Q: How does a nanobody grip a patch of helices and loops that mixes charged side chains, exposed backbone and a few greasy spots? That is the problem posed by this site on a MerR family transcriptional regulator from Actinomycetota.

The target sequence is: MADDHGDRRRGRDGAVYVISVAAELAGMHPQTLRAYERSGLVSPERSSGNVRRYSDADVERLHQIQDLTSQGLNLIGVKMVLELRGRLAAAQQRIARLESELERMADRLRDEVAAAHREHRHELVPVSRGAIEIWRKYDR

The starting nanobody is: QVQLVESGGGLVQAGGSLRLSCAASGFTVLNYPMYWYRQAPGKEREWVAAILAGSGITEYADSVKGRFTISRDNAKNTVYLQMNSLKPEDTAVYYCYVNKGSKYWGQGTQVTVSA

Folding the sequences together gives this model.
């Protein structure tokens, strides 16, 4: 039994859609969604009442399945493409995080080098000037 | 243009068999989930069977499991519904259906099962 009045938003990533609503959003029949779940193509969450809940991401995945089959891929091929897309996205996120960390480290090193140059310059100047001033005072 | 044409309906005694055909044009049946629905007089149209895109995976309504078989002939671009052990409750107009951006229905074929 579909319960569209129980459709609660739990944020953007939450599983909020019952099967009847998810099927309508995907342009599919609810039994097709069940078959895709059994085939491992979608993995909706289950509420405490053992009721399937689909997220916005699940609905997008259903659209991707239809797009790929409409191009002639069989379901094994669809599963492989979707897995590869997920791995690619994860790798891209990891690269972005590492690049950001490297930039932070480069900035920190640059600041430390600049600070070291300022301190080196000050130590040399005061020591030399102090010794010269003492010598000049008695020269004249 | 998407078109679905059902055939094979008729009058049959309870316990008998019929095979319905849905000849499709304007798209490849293998590439989309294909469905059979039925509508008895005075009732809402109900889902009967599905065959998934890109596979031989099928699904059935509980009322027809074990008696009906959906299949596909990709060379003929045709979907079939083999109906065995028919009951008077199976009397309905049977429709072929696909969602390809829009919802497309065939004209329907009448199945009448006499007691």
């Amino acid at each position: 039994m579909a319960d569209d009045h129980g459709d609660r938003r739990r944020g953007r990533d939450g599983a909020v859609y019952v099967i009847s609503v998810a099927a309508e959003l995907a342009g599919m029949h609810p039994q097709t969604l069940r078959a895709y779940e059994r085939s491992g193509l979608v993995s909706p969450e289950r509420s405490s009442g053992n009721v399937r809940r689909y997220s916005d991401a699940d609905v997008e995945r259903l659209h991707q399945i239809q797009d790929l089959t409409s191009q002639g891929l069989n379901l094994i091929g669809v599963k492989m493409v979707l897995e590869l897309r997920g791995r690619l996205a994860a790798a891209q996120q990891r690269i972005a995080r590492l690049e950001s960390e490297l930039e932070r480290m480069a900035d920190r090193l640059r600041d430390e080098v600049a600070a070291a140059h300022r301190e080196h310059r000050h130590e040399l100047v005061p020591v030399s000037r102090g010794a010269i001033e003492i010598w000049r005072k008695y020269d004249r | 243009q998407v078109q679905l044409v059902e055939s094979g309906g008729g009058l049959v005694q309870a316990g008998g068999s019929l095979r319905l055909s849905c000849a499709a044009s304007g798209f490849t049946v293998l590439n989309y989930p294909m469905y059979w629905y039925r509508q008895a007089p005075g009732k809402e149209r109900e889902w009967v069977a599905a065959i998934l895109a890109g596979s031989g995976i099928t699904e059935y309504a509980d009322s027809v499991k074990g008696r009906f078989t959906i299949s596909r002939d990709n060379a003929k671009n045709t979907v079939y519904l083999q109906m065995n052990s028919l009951k008077p409750e199976d009397t309905a107009v049977y429709y072929c259906y696909v969602n390809k951006g829009s919802k497309y229905w065939g004209q329907g074929t009448q199945v009448t099962v006499s007691a």

A: In the starting model, with each chain numbered sequentially rather than by an antibody scheme, binder N31, Y35, G54 and N99 form hydrogen bonds to the target. Binder L52 rests against target T32, A35, Y36 and L75, while binder E59 and K103 form salt bridges with target R38 and E24, respectively. Every structure and effect on binding here comes from computation, not experiment.

Q: Would the G54L variant bind less well than the starting design?

A: Yes, far less well, by prediction. Binder G54, in CDR2, makes a backbone-to-backbone hydrogen bond with target L75, and with leucine no reliable pose emerges. Such a close approach may leave no room for a side chain.

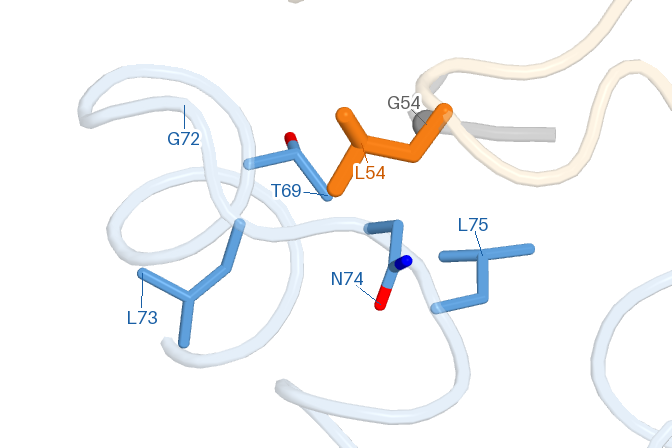
G54L is overlaid on the earlier pose near target T69, N74 and L75, with the old residue gray, the new one orange and target residues blue. Each close-up shows one of several predicted models, with close polar atoms joined by dashes; only those that persist from model to model count as bonds in the text.

Q: Could you say whether the binder attaches better after Y35R and S55G?

A: No, it is predicted to attach far less well, with no clear placement. Binder Y35 hydrogen-bonds to target T32 and the H29 backbone, while binder S55 leans on target L75. Either loss could be responsible.

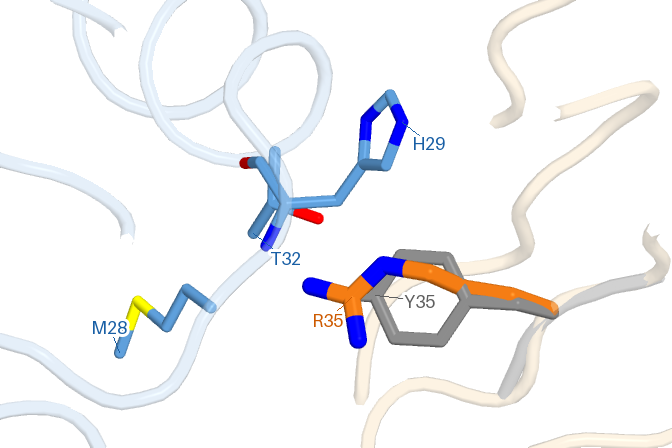
Y35R is overlaid on the earlier pose beside target M28, H29 and T32.

Q: With N31M, Y35L and G54W, would you call the binder stronger or weaker?

A: Much weaker in the prediction, and its pose is uncertain. Methionine and leucine cannot reproduce the side-chain hydrogen bonds to target S70, H29 and T32, and tryptophan may crowd target L75.

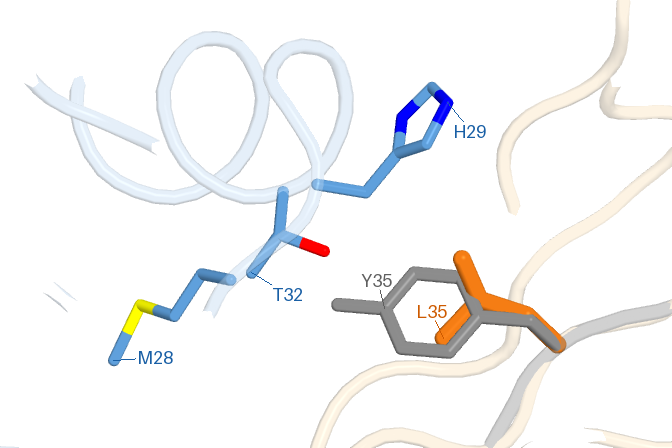
Y35L is overlaid on the earlier pose near target M28, H29 and T32.

Q: Would L30G bind less well than the best design so far?

A: Yes, predicted binding falls sharply and no convincing pose remains. Binder L30 has no steady target contact, so contacts do not explain this. Glycine might loosen CDR1.

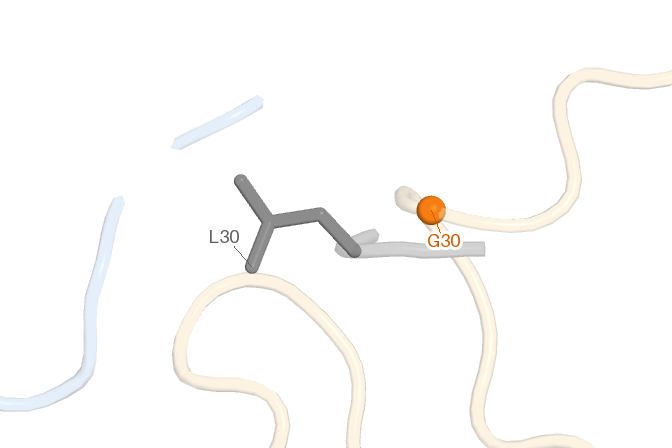
L30G is shown with no target residue close enough to draw.

Q: Does the binder attach better after I57Y?

A: No, modelled attachment is far poorer. Binder I57, in CDR2, only grazes target A35, S39 and L75, yet the tyrosine variant cannot be placed reliably. The ring may fit this edge poorly.

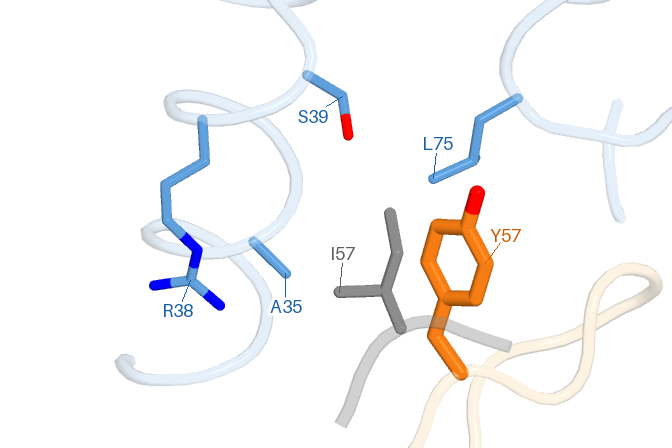
I57Y is shown beside target A35, R38, S39 and L75.

Q: Would L52V with A53K make a stronger or weaker binder?

A: A much weaker one is expected, with no settled pose. Valine shortens a CDR2 side chain that touches four target residues, and lysine brings bulk and charge where alanine meets target T69. Their effects cannot be separated.

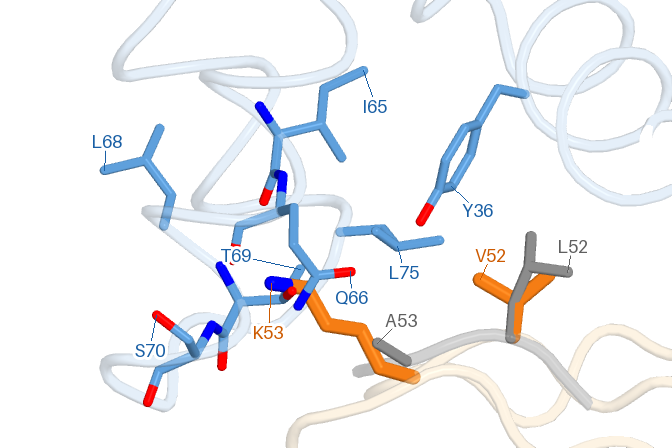
L52V and A53K are overlaid on the earlier pose near target Y36, T69 and L75.

Q: Would the I57Q variant bind less well?

A: Yes, far less well in the model, again without a dependable pose. Both aromatic and polar replacements fare badly, so isoleucine may help shape CDR2; its faint target contacts explain little.

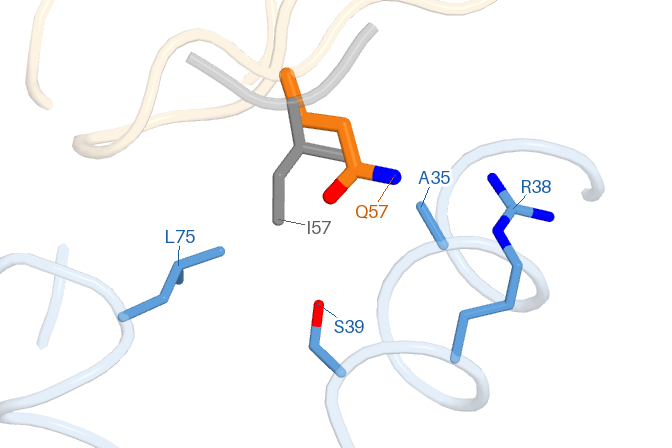
I57Q is shown near target A35, R38, S39 and L75.

Q: After Y35D and L52I, does the binder attach better than before?

A: Yes, it is predicted to attach better, and both mutations carry forward. Binder D35 keeps a hydrogen bond to target T32 but leaves H29, and binder I52 touches target A35, Y36 and L75 but not T32. Binder P33, A50 and I57 now rest against target Y36, T32 and A35, respectively, though the salt bridge to target E24 opens. The broader packing may explain the gain, but neither mutation alone can be credited.

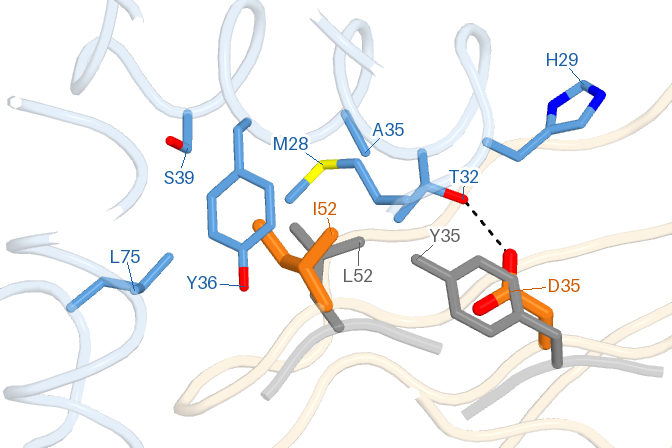
L52I and Y35D are shown with target H29, T32, A35, Y36 and L75.

Q: If N31V and D35L are added, is the result stronger or weaker?

A: Much weaker, as computed, with no trustworthy pose. Binder N31 hydrogen-bonds to the backbone of target S70, and binder D35 to target T32. Nonpolar side chains can supply neither bond.

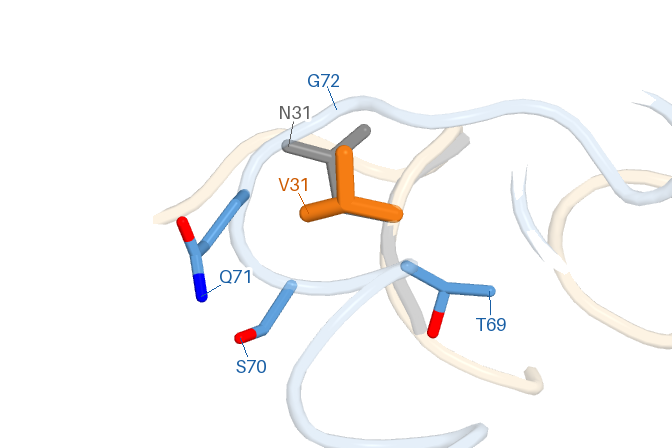
N31V is overlaid on the earlier pose beside target T69, S70, Q71 and G72.

Q: Would Y97W bind less well than the best design so far?

A: No, it is predicted to bind better, and W97 is kept. At this CDR3 position, tyrosine brushes target G27, while tryptophan brushes both G27 and M28. The larger ring may cover more surface, though such light contacts leave the reason uncertain.

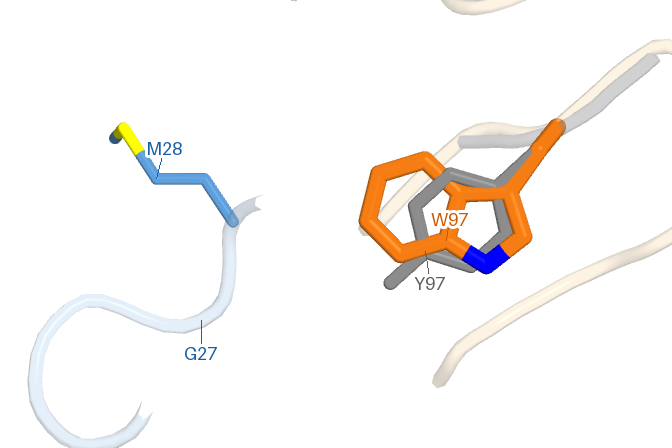
Y97W is shown beside target G27 and M28.

Q: Could you say whether Y32D, P33F and A53H improve attachment?

A: They make predicted attachment far worse and leave the pose unresolved. Binder Y32, P33 and A53 lie against target S70, Y36 and T69, respectively. Two small residues become bulky, which may cause crowding, but the new charge could also matter.

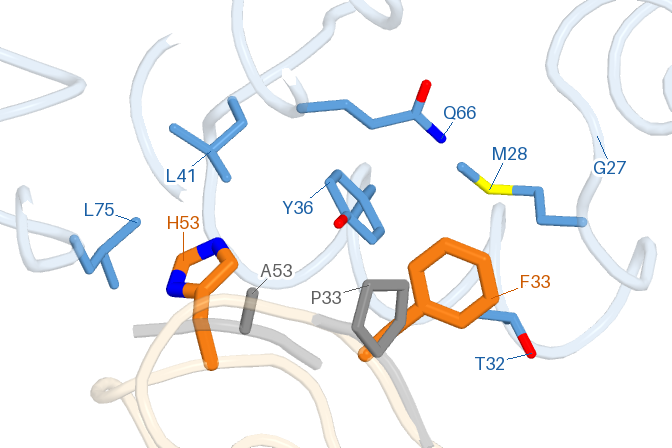
P33F and A53H are shown near target T32, Y36, Q66 and L75.

Q: Is a binder with I52M, A53N and W97L stronger or weaker?

A: Much weaker, by prediction, with no reliable placement. The mutations alter CDR2 where it meets target A35, Y36, T69 and L75, and remove the ring near target G27 and M28. Any of the three could contribute.

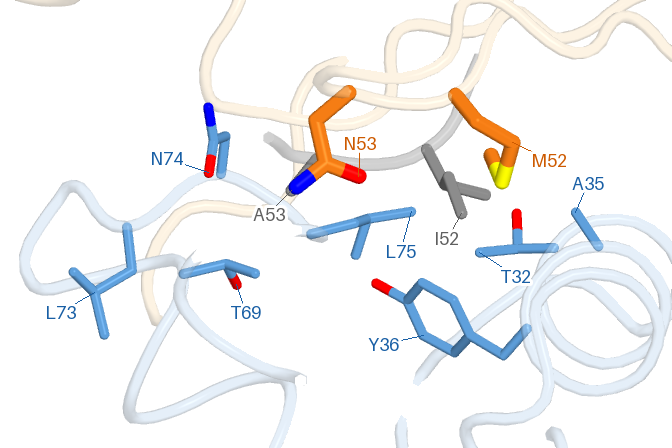
I52M and A53N are shown near target A35, Y36, T69 and L75.

Q: Would D35Y with N99Y bind less well?

A: Yes, modelled binding is weaker, so neither is kept. Binder Y35 regains target H29, and the salt bridge to target E24 returns. However, binder Y99 rests on target G27 without asparagine's hydrogen bond, and binder P33, A50 and I52 lose their packing with target Y36, T32 and L75, respectively. The losses apparently outweigh the gains.

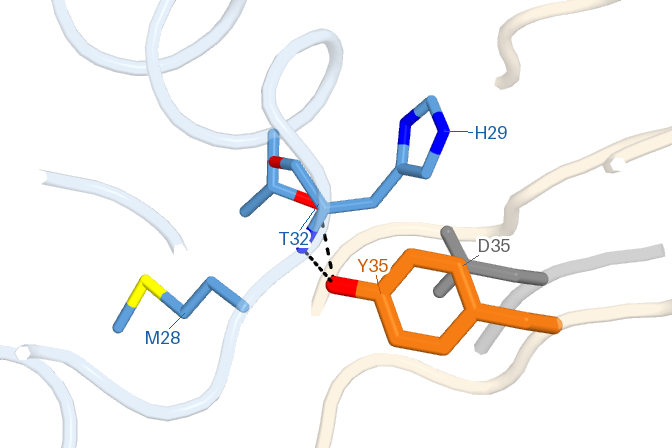
D35Y is shown beside target M28, H29 and T32.

Q: Does the binder attach better after D35Q?

A: No, it is expected to attach far less well. Glutamine still hydrogen-bonds to target T32, but the backbone bond between binder G54 and target L75 disappears. Keeping the first bond with glutamine's geometry may shift the binder enough to break the second.

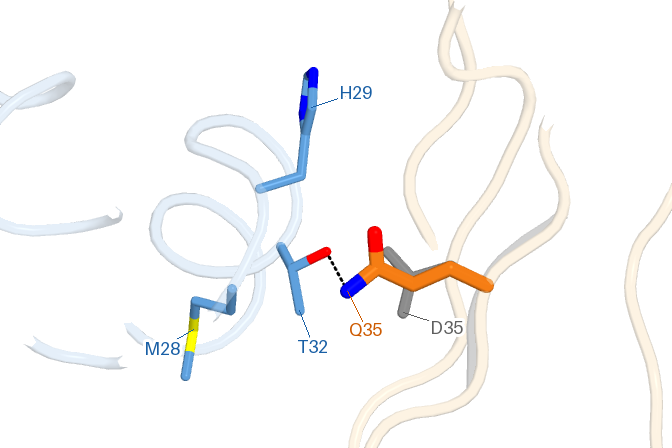
D35Q is shown near target M28, H29 and T32.

Q: If P33N, D35Y and N99Y are made together, is the binder stronger or weaker?

A: Stronger in the prediction, and all three carry forward. Where proline only leans on target Y36, binder N33 hydrogen-bonds to it. Binder Y35 lies against target M28 and H29 and bonds to T32 and the H29 backbone. Binder Y99 rests on target G27 and the bridge to target E24 returns, while binder I52 trades target A35 and L75 for T32. The two tyrosines without P33N fare worse, so P33N makes the difference here, plausibly through its new bond.

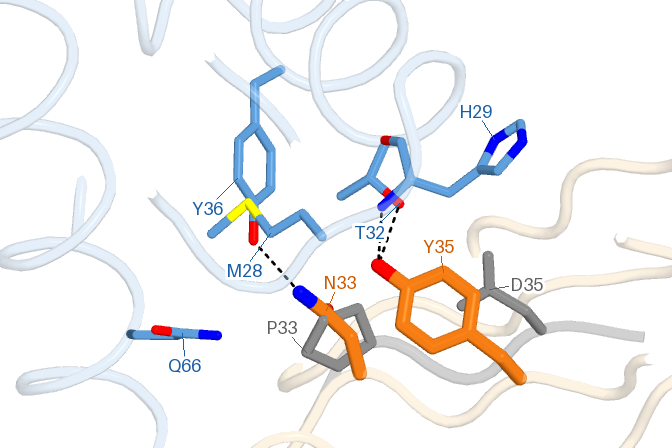
D35Y and P33N are shown with target M28, H29, T32 and Y36.

Q: Would a variant with Y32P, Y35H and Y99D bind less well?

A: Yes, computed binding drops steeply and the pose becomes uncertain. It loses three tyrosines that cover target S70, M28, H29 and G27, and proline may also distort CDR1.

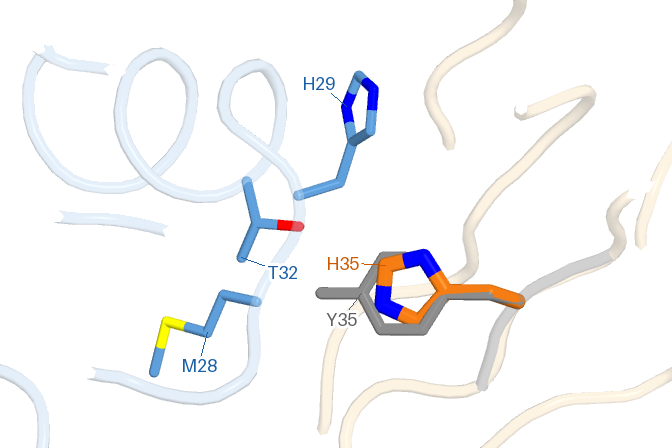
Y35H is overlaid on the earlier pose near target M28, H29 and T32.

Q: After Y99R, does the binder attach better?

A: No, far less well, by prediction, with no clear pose. Binder Y99 lies against target G27, and a long, charged side chain may suit that glycine surface less than a flat ring does.

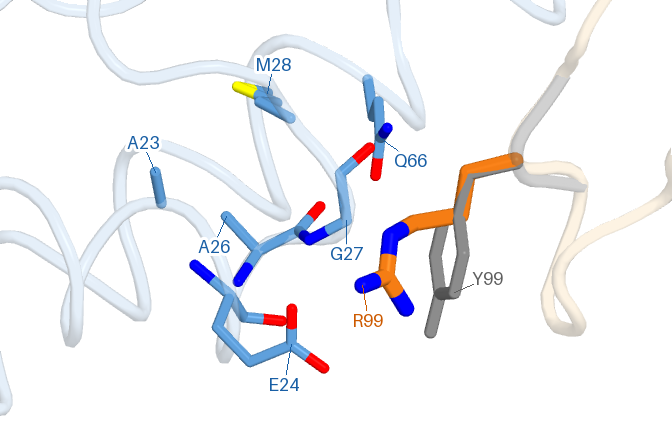
Y99R is overlaid on the earlier pose near target E24, G27 and M28.

Q: With Y32H and K103S, would you call it stronger or weaker?

A: Neither; predicted binding is comparable, and the mutations are not kept. Histidine touches target S70 as tyrosine does, while serine gives up the salt bridge to target E24. Binder N31 and I52 lose some packing, but N31 gains a backbone bond to target S70 and binder W97 settles against target M28, perhaps compensating.

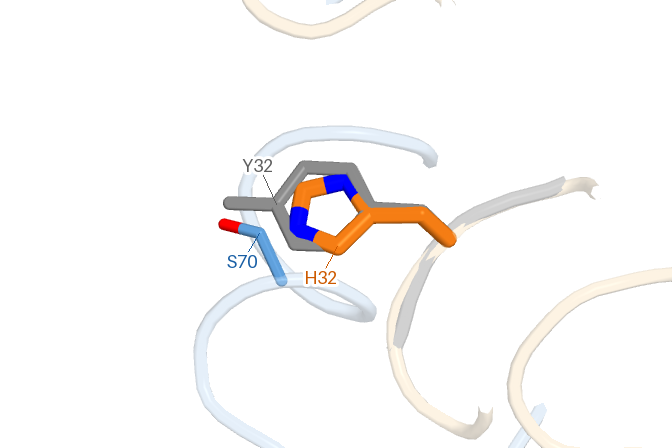
Y32H is shown beside target S70.

Q: Which design is best overall?

A: The one carrying P33N, L52I, Y97W and N99Y, with the original tyrosine back at position 35. It is predicted to bind far better than the start, and its interface is modelled with confidence.

Its sequence is: QVQLVESGGGLVQAGGSLRLSCAASGFTVLNYNMYWYRQAPGKEREWVAAIIAGSGITEYADSVKGRFTISRDNAKNTVYLQMNSLKPEDTAVYYCWVYKGSKYWGQGTQVTVSA

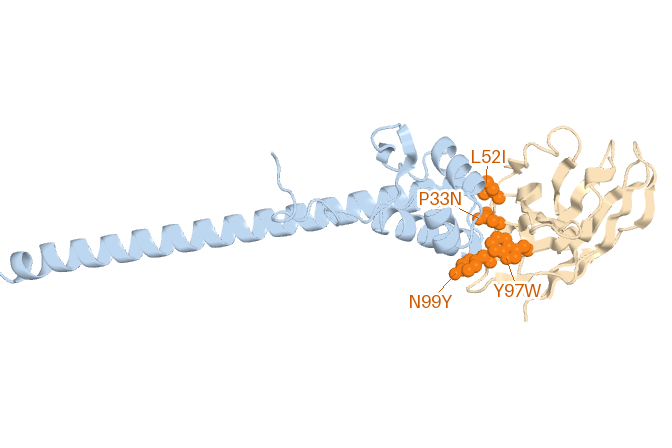
The final complex is shown with the target pale blue, the binder pale orange and side chains that differ from the start as orange spheres.

Q: What does this target want from a binder?

A: The predictions favor well-placed hydrogen bonds surrounded by close packing. In CDR1, that means asparagine at 31 for target T69 and S70, asparagine at 33 for target Y36, and tyrosine at 35 for target H29 and T32, although aspartate serves at 35 in one setting. In CDR2, they favor isoleucine or leucine at 52, small alanine at 53, and glycine at 54 to meet the backbone of target L75. In CDR3, they favor tryptophan at 97 over target G27 and accept tyrosine at 99 alongside binder N33.

Binder W47 covers target H29 and Q31, and binder E59 pairs with target R38, though no variant tests either. The bridge from binder K103 to target E24 appears dispensable. The predictions argue against bulk at binder 54, glutamine at 35 and arginine at 99, and, less directly, against nonpolar replacements at 31 and 35 or larger residues at 53. They also favor keeping binder L30 and I57, however little those residues touch the target.